Mutating a minibinder against a YhcG N-terminal domain-containing protein

The target was a YhcG N-terminal domain-containing protein from Oscillospiraceae.

Target sequence: MNIRKPVVYSAMYTGLDQVMQRKLPQLELYLEIGKLVSVRTEKGAEVAAAEYLAAKHSNNSGFSPRNLFRMRDFFCTYETASNIRHEALMIGWTQNVVIL

Starting binder sequence: MSEFAKELKKIAISFALSTGRKKRLEYLSKIHKLVSSGDGNYSNSEFDKLENDVADESEKTNPKAKIRVKAFFKLIRIIYKNR

A model of the two together, with the target as the first chain:
């Protein structure tokens, strides 16, 4: 596979495939994707994830590198403020992007 | 104006003018604590008035703050409904 650093990111790529197969609602999907990229210490994980999703899950949209950075911020915010996560899932992606 | 409304307005202005994730998290935690424990029977029109007041005040410092205020009040209304 000619995906960026496949050995380094193999666990992330496997996790992305698993999350995509669950067919989650949009914001729940974005939390899980954000979680997967947020645990990476390597710079460029968000870009690598975006490239992987574009290559392997091309039927879906919204996976630009910029949106992947937003998904990471989304997860990290509501990992810490977990008591508000439920309500944040109810206001939609555009509103969460504005809040974060 | 009630203590609830005063504190809500203070937190919301601070949030709207904040920068960085650490400060945003601080105000998210504060607003959740305040609103989820809130008493009384605030109507949608009363929240509209509070939102407009916060937006007007915040725009004096940053013209772009209004969009943040609107998003924040959508969250506040949901927290209040679920309290």

All structures and effects on binding were computed, not measured.

The first design carried Leu50→Ile + Ile78→Val. Binder Leu50, in helix 3, had no lasting contact with the target, while Ile78, in helix 4, lay against target Glu87 and Met90. The pair was predicted to strengthen binding and became the template, the design on which further mutations were made. Val78 kept both partners with a smaller side chain, and Ile50 stayed out of the interface. The contacts did not explain the gain.

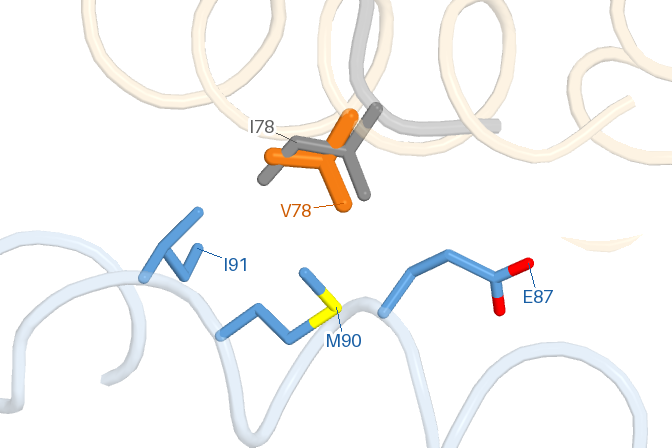
Ile78→Val near target Glu87, Met90 and Ile91, with the old side chain gray, the new one orange and target residues blue. Dashes in these pictures mark polar contacts in a single prediction; some don't hold up in repeat predictions, and the text doesn't count them.

Arg24→Glu + Leu28→Ala altered helix 2, where Arg24 hydrogen-bonded to the backbone of target Leu100 and Leu28 rested against target Ile99. In the model, this made the binder far less potent. Glu24 only grazed Ile99 and Leu100, and Ala28 touched target Ile84 instead of Ile99. Losing a hydrogen-bond donor, losing nonpolar bulk, or both could have been responsible.

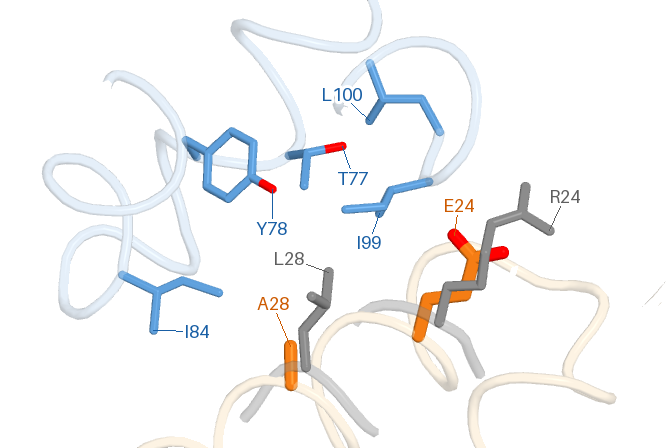
Leu28→Ala + Arg24→Glu with target Thr77, Tyr78, Ile84, Ile99 and Leu100.

Leu28→His + His32→Leu exchanged two residues of helix 2. Leu28 touched target Ile99, while His32 lay against target Asn83 and Ile84 and hydrogen-bonded to the Asn83 backbone. The predicted verdict was severe impairment. Both new residues kept those neighbors, but Leu32 could not make the hydrogen bond. Placing polar histidine against nonpolar Ile99 may have been costly, though the mutations were not separated.

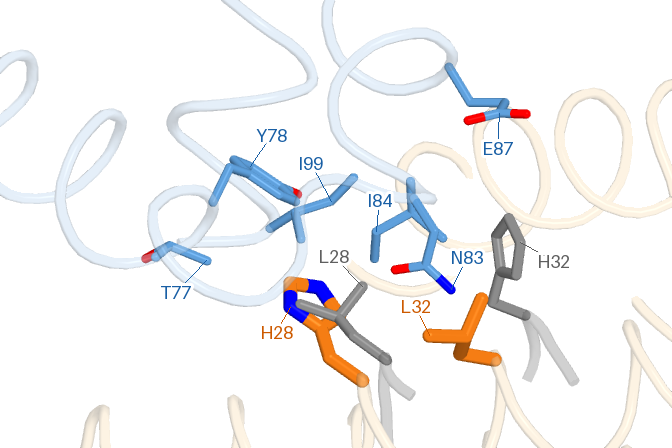
Leu28→His + His32→Leu with target Thr77, Tyr78, Asn83, Ile84, Glu87 and Ile99.

Next came Arg24→Trp + Lys74→Gln, replacing the arginine bonded to the target's Leu100 backbone and a helix 4 lysine beside target Gln95. The calculation gave weaker binding. Gln74 still met Gln95, and Trp24 hydrogen-bonded to target Tyr78 and lay against Ile99 and Leu100. However, the Leu100 backbone bond disappeared, and binder Leu28 lost Ile99. The new contacts apparently did not repay these losses or the removal of positive charge.

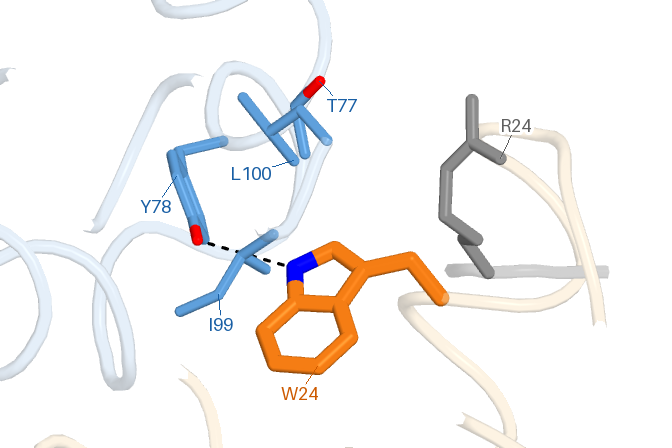
Arg24→Trp with target Thr77, Tyr78, Ile99 and Leu100.

Phe15→Val + Leu28→Val changed residues in helices 1 and 2 that both touched target Ile99. This design was predicted to weaken binding greatly. Val15 no longer reached the target, and Val28 only brushed target Ile84. Valine is hydrophobic but short, so the pair probably left Ile99 poorly covered.

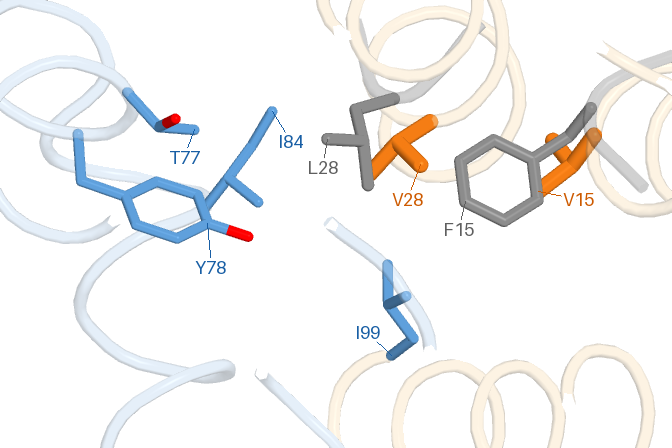
Leu28→Val + Phe15→Val with target Thr77, Tyr78, Ile84 and Ile99.

Ala71→Leu + Phe72→His fell in helix 4. Ala71 nestled against target Gln95, Val98 and Ile99, whereas Phe72 only skimmed Ile99. The mutations left the binder much less potent in the prediction. Each new residue kept the old partners, but binder Leu28 and Leu75 lost Ile99, and Lys74 lost Gln95. Leucine may have wedged the surfaces apart, although replacing Phe72 could also have disturbed the binder's own packing.

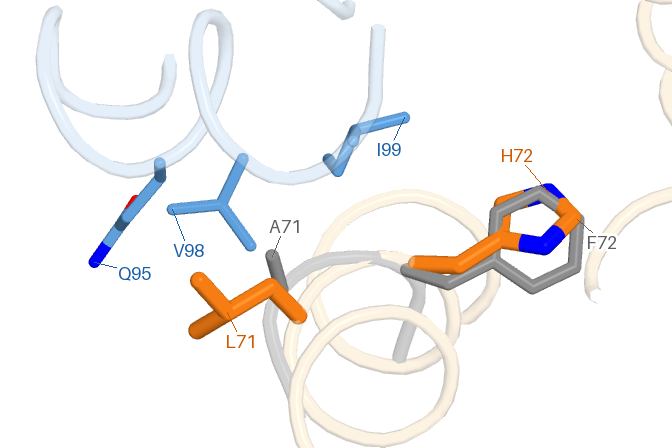
Ala71→Leu + Phe72→His with target Gln95, Val98 and Ile99.

Leu25→Tyr replaced a helix 2 residue that leaned on target Thr77. Here the computed verdict was impairment. Tyr25 kept Thr77 and also reached target Thr80, so the contacts gave no clear explanation. The ring may simply have fitted this shallow-chained threonine patch less comfortably than leucine.

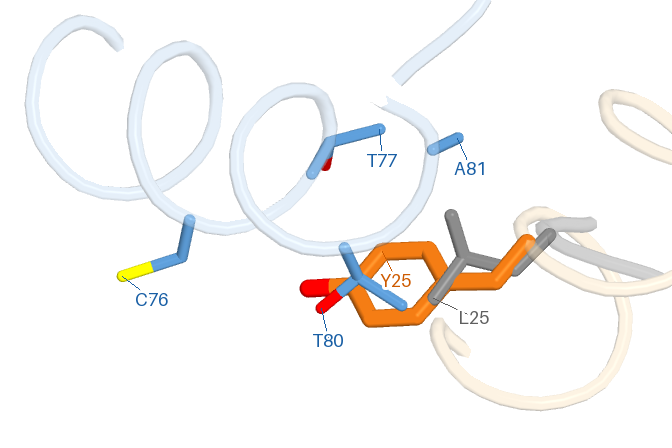
Leu25→Tyr with target Cys76, Thr77, Thr80 and Ala81.

Ile79→Val shortened a helix 4 side chain that touched target Glu87. Tighter binding was computed, and this design became the template. Val79 met both Glu87 and target Ile84. In helix 2, Arg24 gained a salt bridge to target Asp73, Leu25 reached Thr80, and Leu28 traded Ile99 for Tyr78. Removing a methyl group plausibly let the binder settle differently, showing how a small mutation can affect distant contacts.

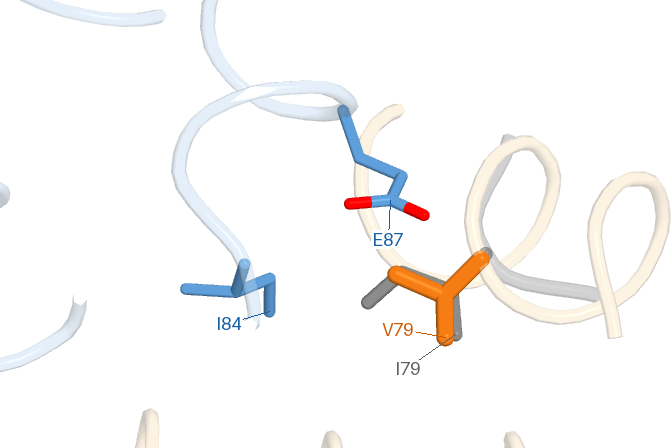
Ile79→Val with target Ile84 and Glu87.

Ser18→Ala + Glu26→Lys changed a loop residue and a helix 2 residue, neither in sustained contact with the target. The pair was predicted to weaken binding sharply. The new residues also stayed clear of the target, yet binder Arg24 lost its salt bridge to Asp73 and Leu25 lost Thr80. An indirect effect on the loop or the placement of helix 2 was possible, but the cause remained uncertain.

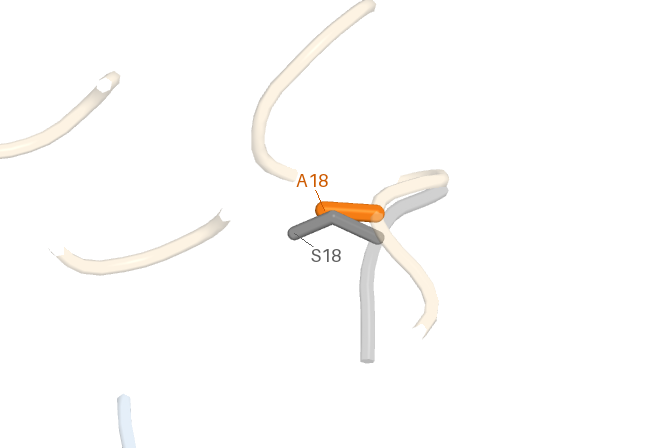
Ser18→Ala, with no target residue near enough to be drawn.

His32→Tyr replaced the histidine that lay against target Asn83 and Ile84 and hydrogen-bonded to the side chain and backbone of Asn83. It rendered the binder about equally potent in the model, and the template was retained. Tyr32 kept both neighbors without the hydrogen bonds. Binder Asn82 gained a hydrogen bond to target Glu87, while Arg24 lost its salt bridge. Gains and losses may have balanced, and the bonds to Asn83 seemed dispensable with an aromatic ring in place.

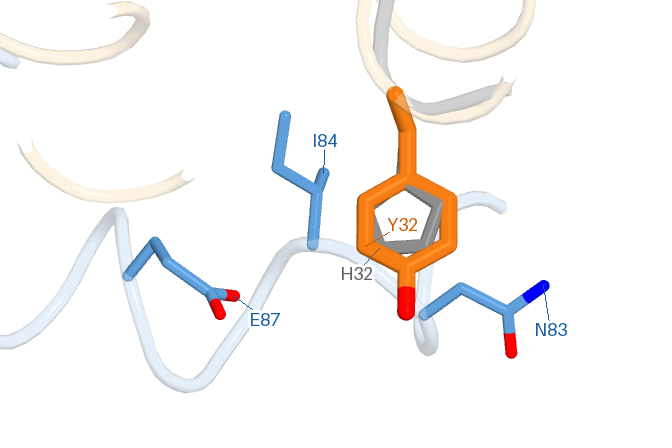
His32→Tyr with target Asn83, Ile84 and Glu87.

Arg24→Tyr + Leu28→Val returned to the middle of helix 2. Arg24 linked target Asp73 and the Leu100 backbone, and Leu28 touched target Tyr78 and Ile84. The prediction was a large impairment. Tyr24 hydrogen-bonded to the backbone of target Ile99, Val28 lost the target, and the binder shifted, pulling Leu25 off Thr77 and Thr80. The original residues probably helped hold helix 2 in position together.

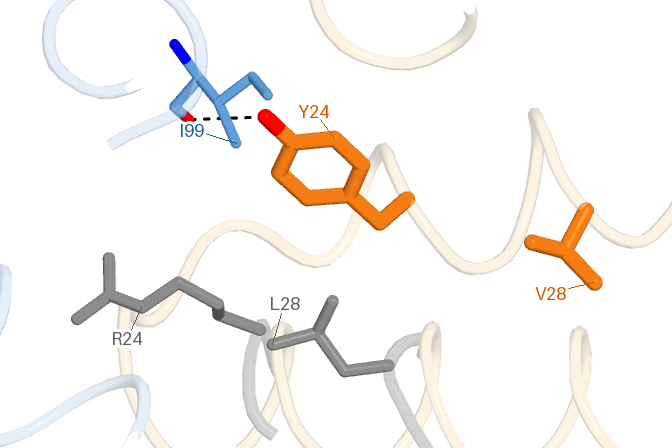
Arg24→Tyr + Leu28→Val near target Ile99, with the old binder laid onto the new pose.

Arg68→Ser + Val79→Ala trimmed two residues of helix 4. Arg68 lay along target Val98 and hydrogen-bonded to the backbones of Val98 and Ile99, while Val79 touched target Ile84 and Glu87. Computed binding was far weaker. Ser68 scarcely reached Val98, Ala79 kept only Glu87, and binder Arg24 lost Asp73 and Leu100. Serine's inability to reach the target backbone was a likely cause, though this design alone could not establish it.

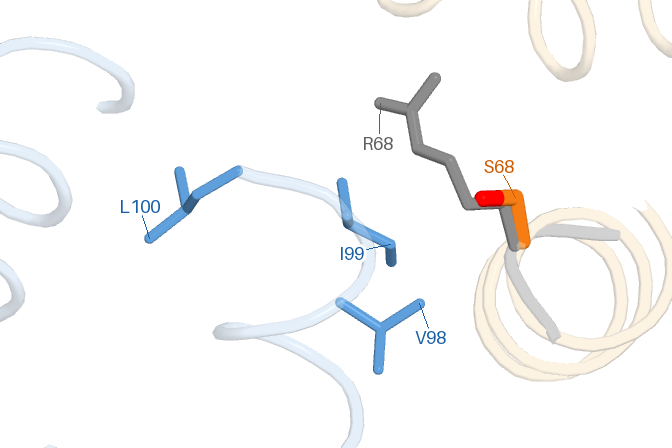
Arg68→Ser with target Val98, Ile99 and Leu100.

Arg24→Gln + Ala71→Pro replaced the arginine spanning target Asp73 and Leu100 and the alanine facing target Gln95, Val98 and Ile99. This combination was predicted to weaken binding. Neutral Gln24 lost the salt bridge and backbone bond, merely grazing Ile99. Pro71 kept alanine's partners, but binder Ile67 lost Val98. Proline tends to distort helices, so either mutation could have contributed.

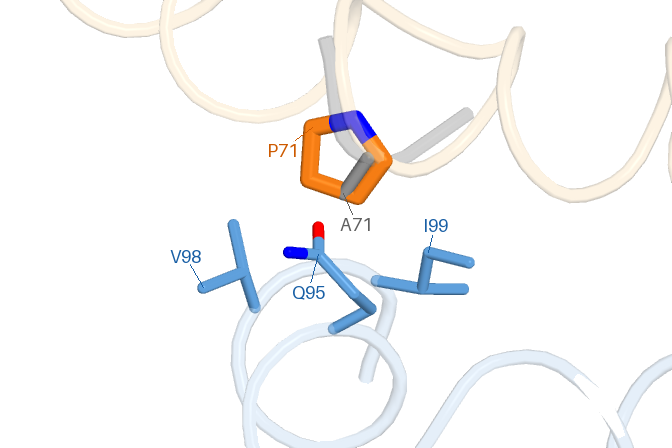
Ala71→Pro with target Gln95, Val98 and Ile99.

Ala71→His changed only the alanine set against target Gln95, Val98 and Ile99. It made the modelled binder far less potent. His71 lost Ile99, and binder Arg68 no longer lay along Val98. This single mutation suggested that the site had little room for a larger side chain, consistent with the leucine and proline designs.

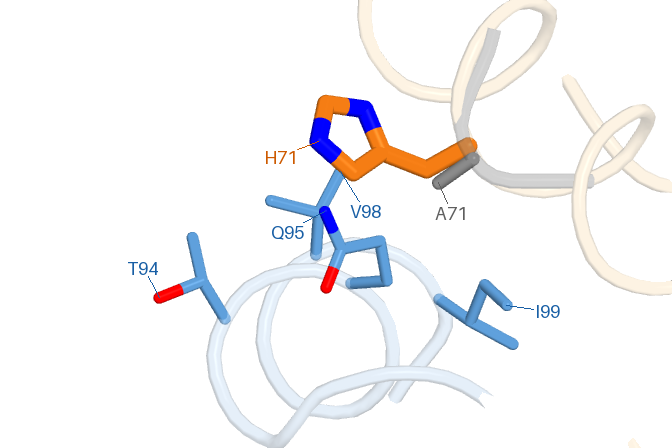
Ala71→His with target Thr94, Gln95, Val98 and Ile99.

His32→Tyr + Val79→Ala combined two mutations seen earlier. His32 touched target Asn83 and Ile84 and hydrogen-bonded to Asn83, while Val79 touched target Ile84 and Glu87. The predicted verdict was improvement, and the design became the template. Both new residues kept their neighbors, though the bonds to Asn83 were lost. Binder Leu28 reached target Ala81, Val78 reached Ile91, and Asn82 hydrogen-bonded to Glu87. Since Tyr32 alone had made little difference, the gain probably came from Ala79 or from the pairing, perhaps with alanine making room for the larger ring. This also pointed to Arg68→Ser as the main liability in the earlier Ala79 design.

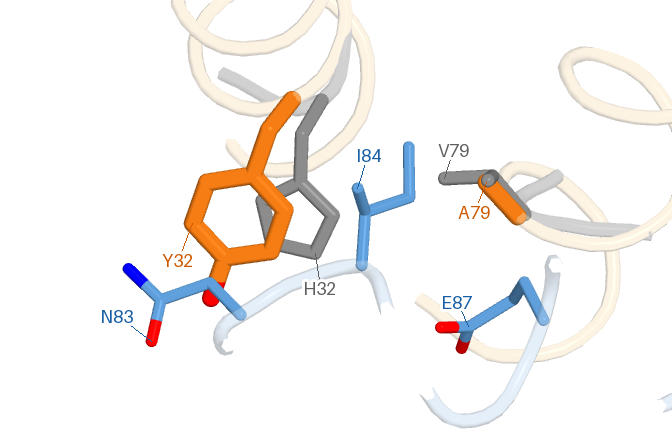
His32→Tyr + Val79→Ala with target Asn83, Ile84 and Glu87.

Phe72→Val + Asn82→His altered helix 4, where Phe72 lightly touched target Ile99 and Asn82 hydrogen-bonded to target Glu87. Much weaker binding was computed. Val72 still skimmed Ile99, but His82 left Glu87 for target Met90, and binder Arg24 lost Asp73 and Thr77. Either the missing Glu87 bond or poorer internal packing without the phenylalanine might have been responsible.

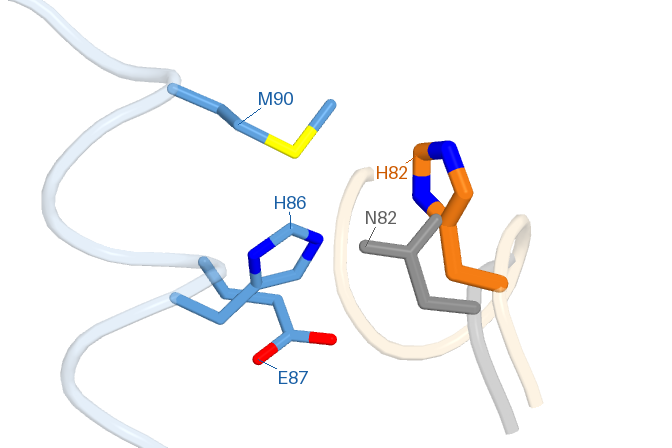
Asn82→His with target His86, Glu87 and Met90.

The best design was therefore the template carrying His32→Tyr + Leu50→Ile + Ile78→Val + Ile79→Ala relative to the start. It was predicted to bind far better than the starting binder, with a confidently modelled interface.

Final binder sequence: MSEFAKELKKIAISFALSTGRKKRLEYLSKIYKLVSSGDGNYSNSEFDKIENDVADESEKTNPKAKIRVKAFFKLIRVAYKNR

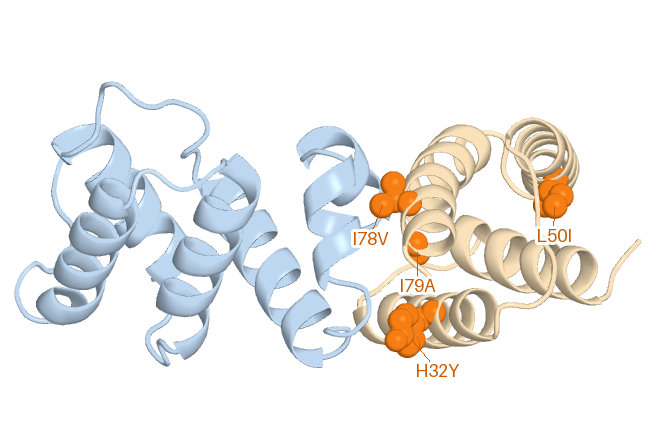
The whole final complex, with the target pale blue, the binder pale orange and side chains that differ from the start as orange spheres.

For this target, the predictions favored an interface carried by binder helices 2 and 4. Its nonpolar part used binder Phe15 and Leu75 against target Ile99, Leu25 against Thr77 and Thr80, and Leu28 against Tyr78, Ala81 and Ile84. Long, positive side chains suited binder positions 24 and 68, with Arg24 reaching target Asp73 and both arginines bonding to the backbone around Val98 to Leu100. Small residues suited the close approaches: Ala71 against target Gln95, Val98 and Ile99, and valine or alanine at 79 against Ile84 and Glu87. Binder Val78 sufficed beside target Met90 and Ile91, Asn82 supplied a hydrogen bond to Glu87, and position 32 accepted histidine or tyrosine, the best design pairing tyrosine with Ala79.

The clearest things to avoid, according to the predictions, were bulk at binder position 71 and tyrosine at 25. Designs that replaced Phe15, Arg24, Leu28, Arg68, Phe72 or Asn82 also fared worse, as did the one changing Ser18 and Glu26 away from the interface, but these mutations always came in pairs, so their individual costs remained uncertain.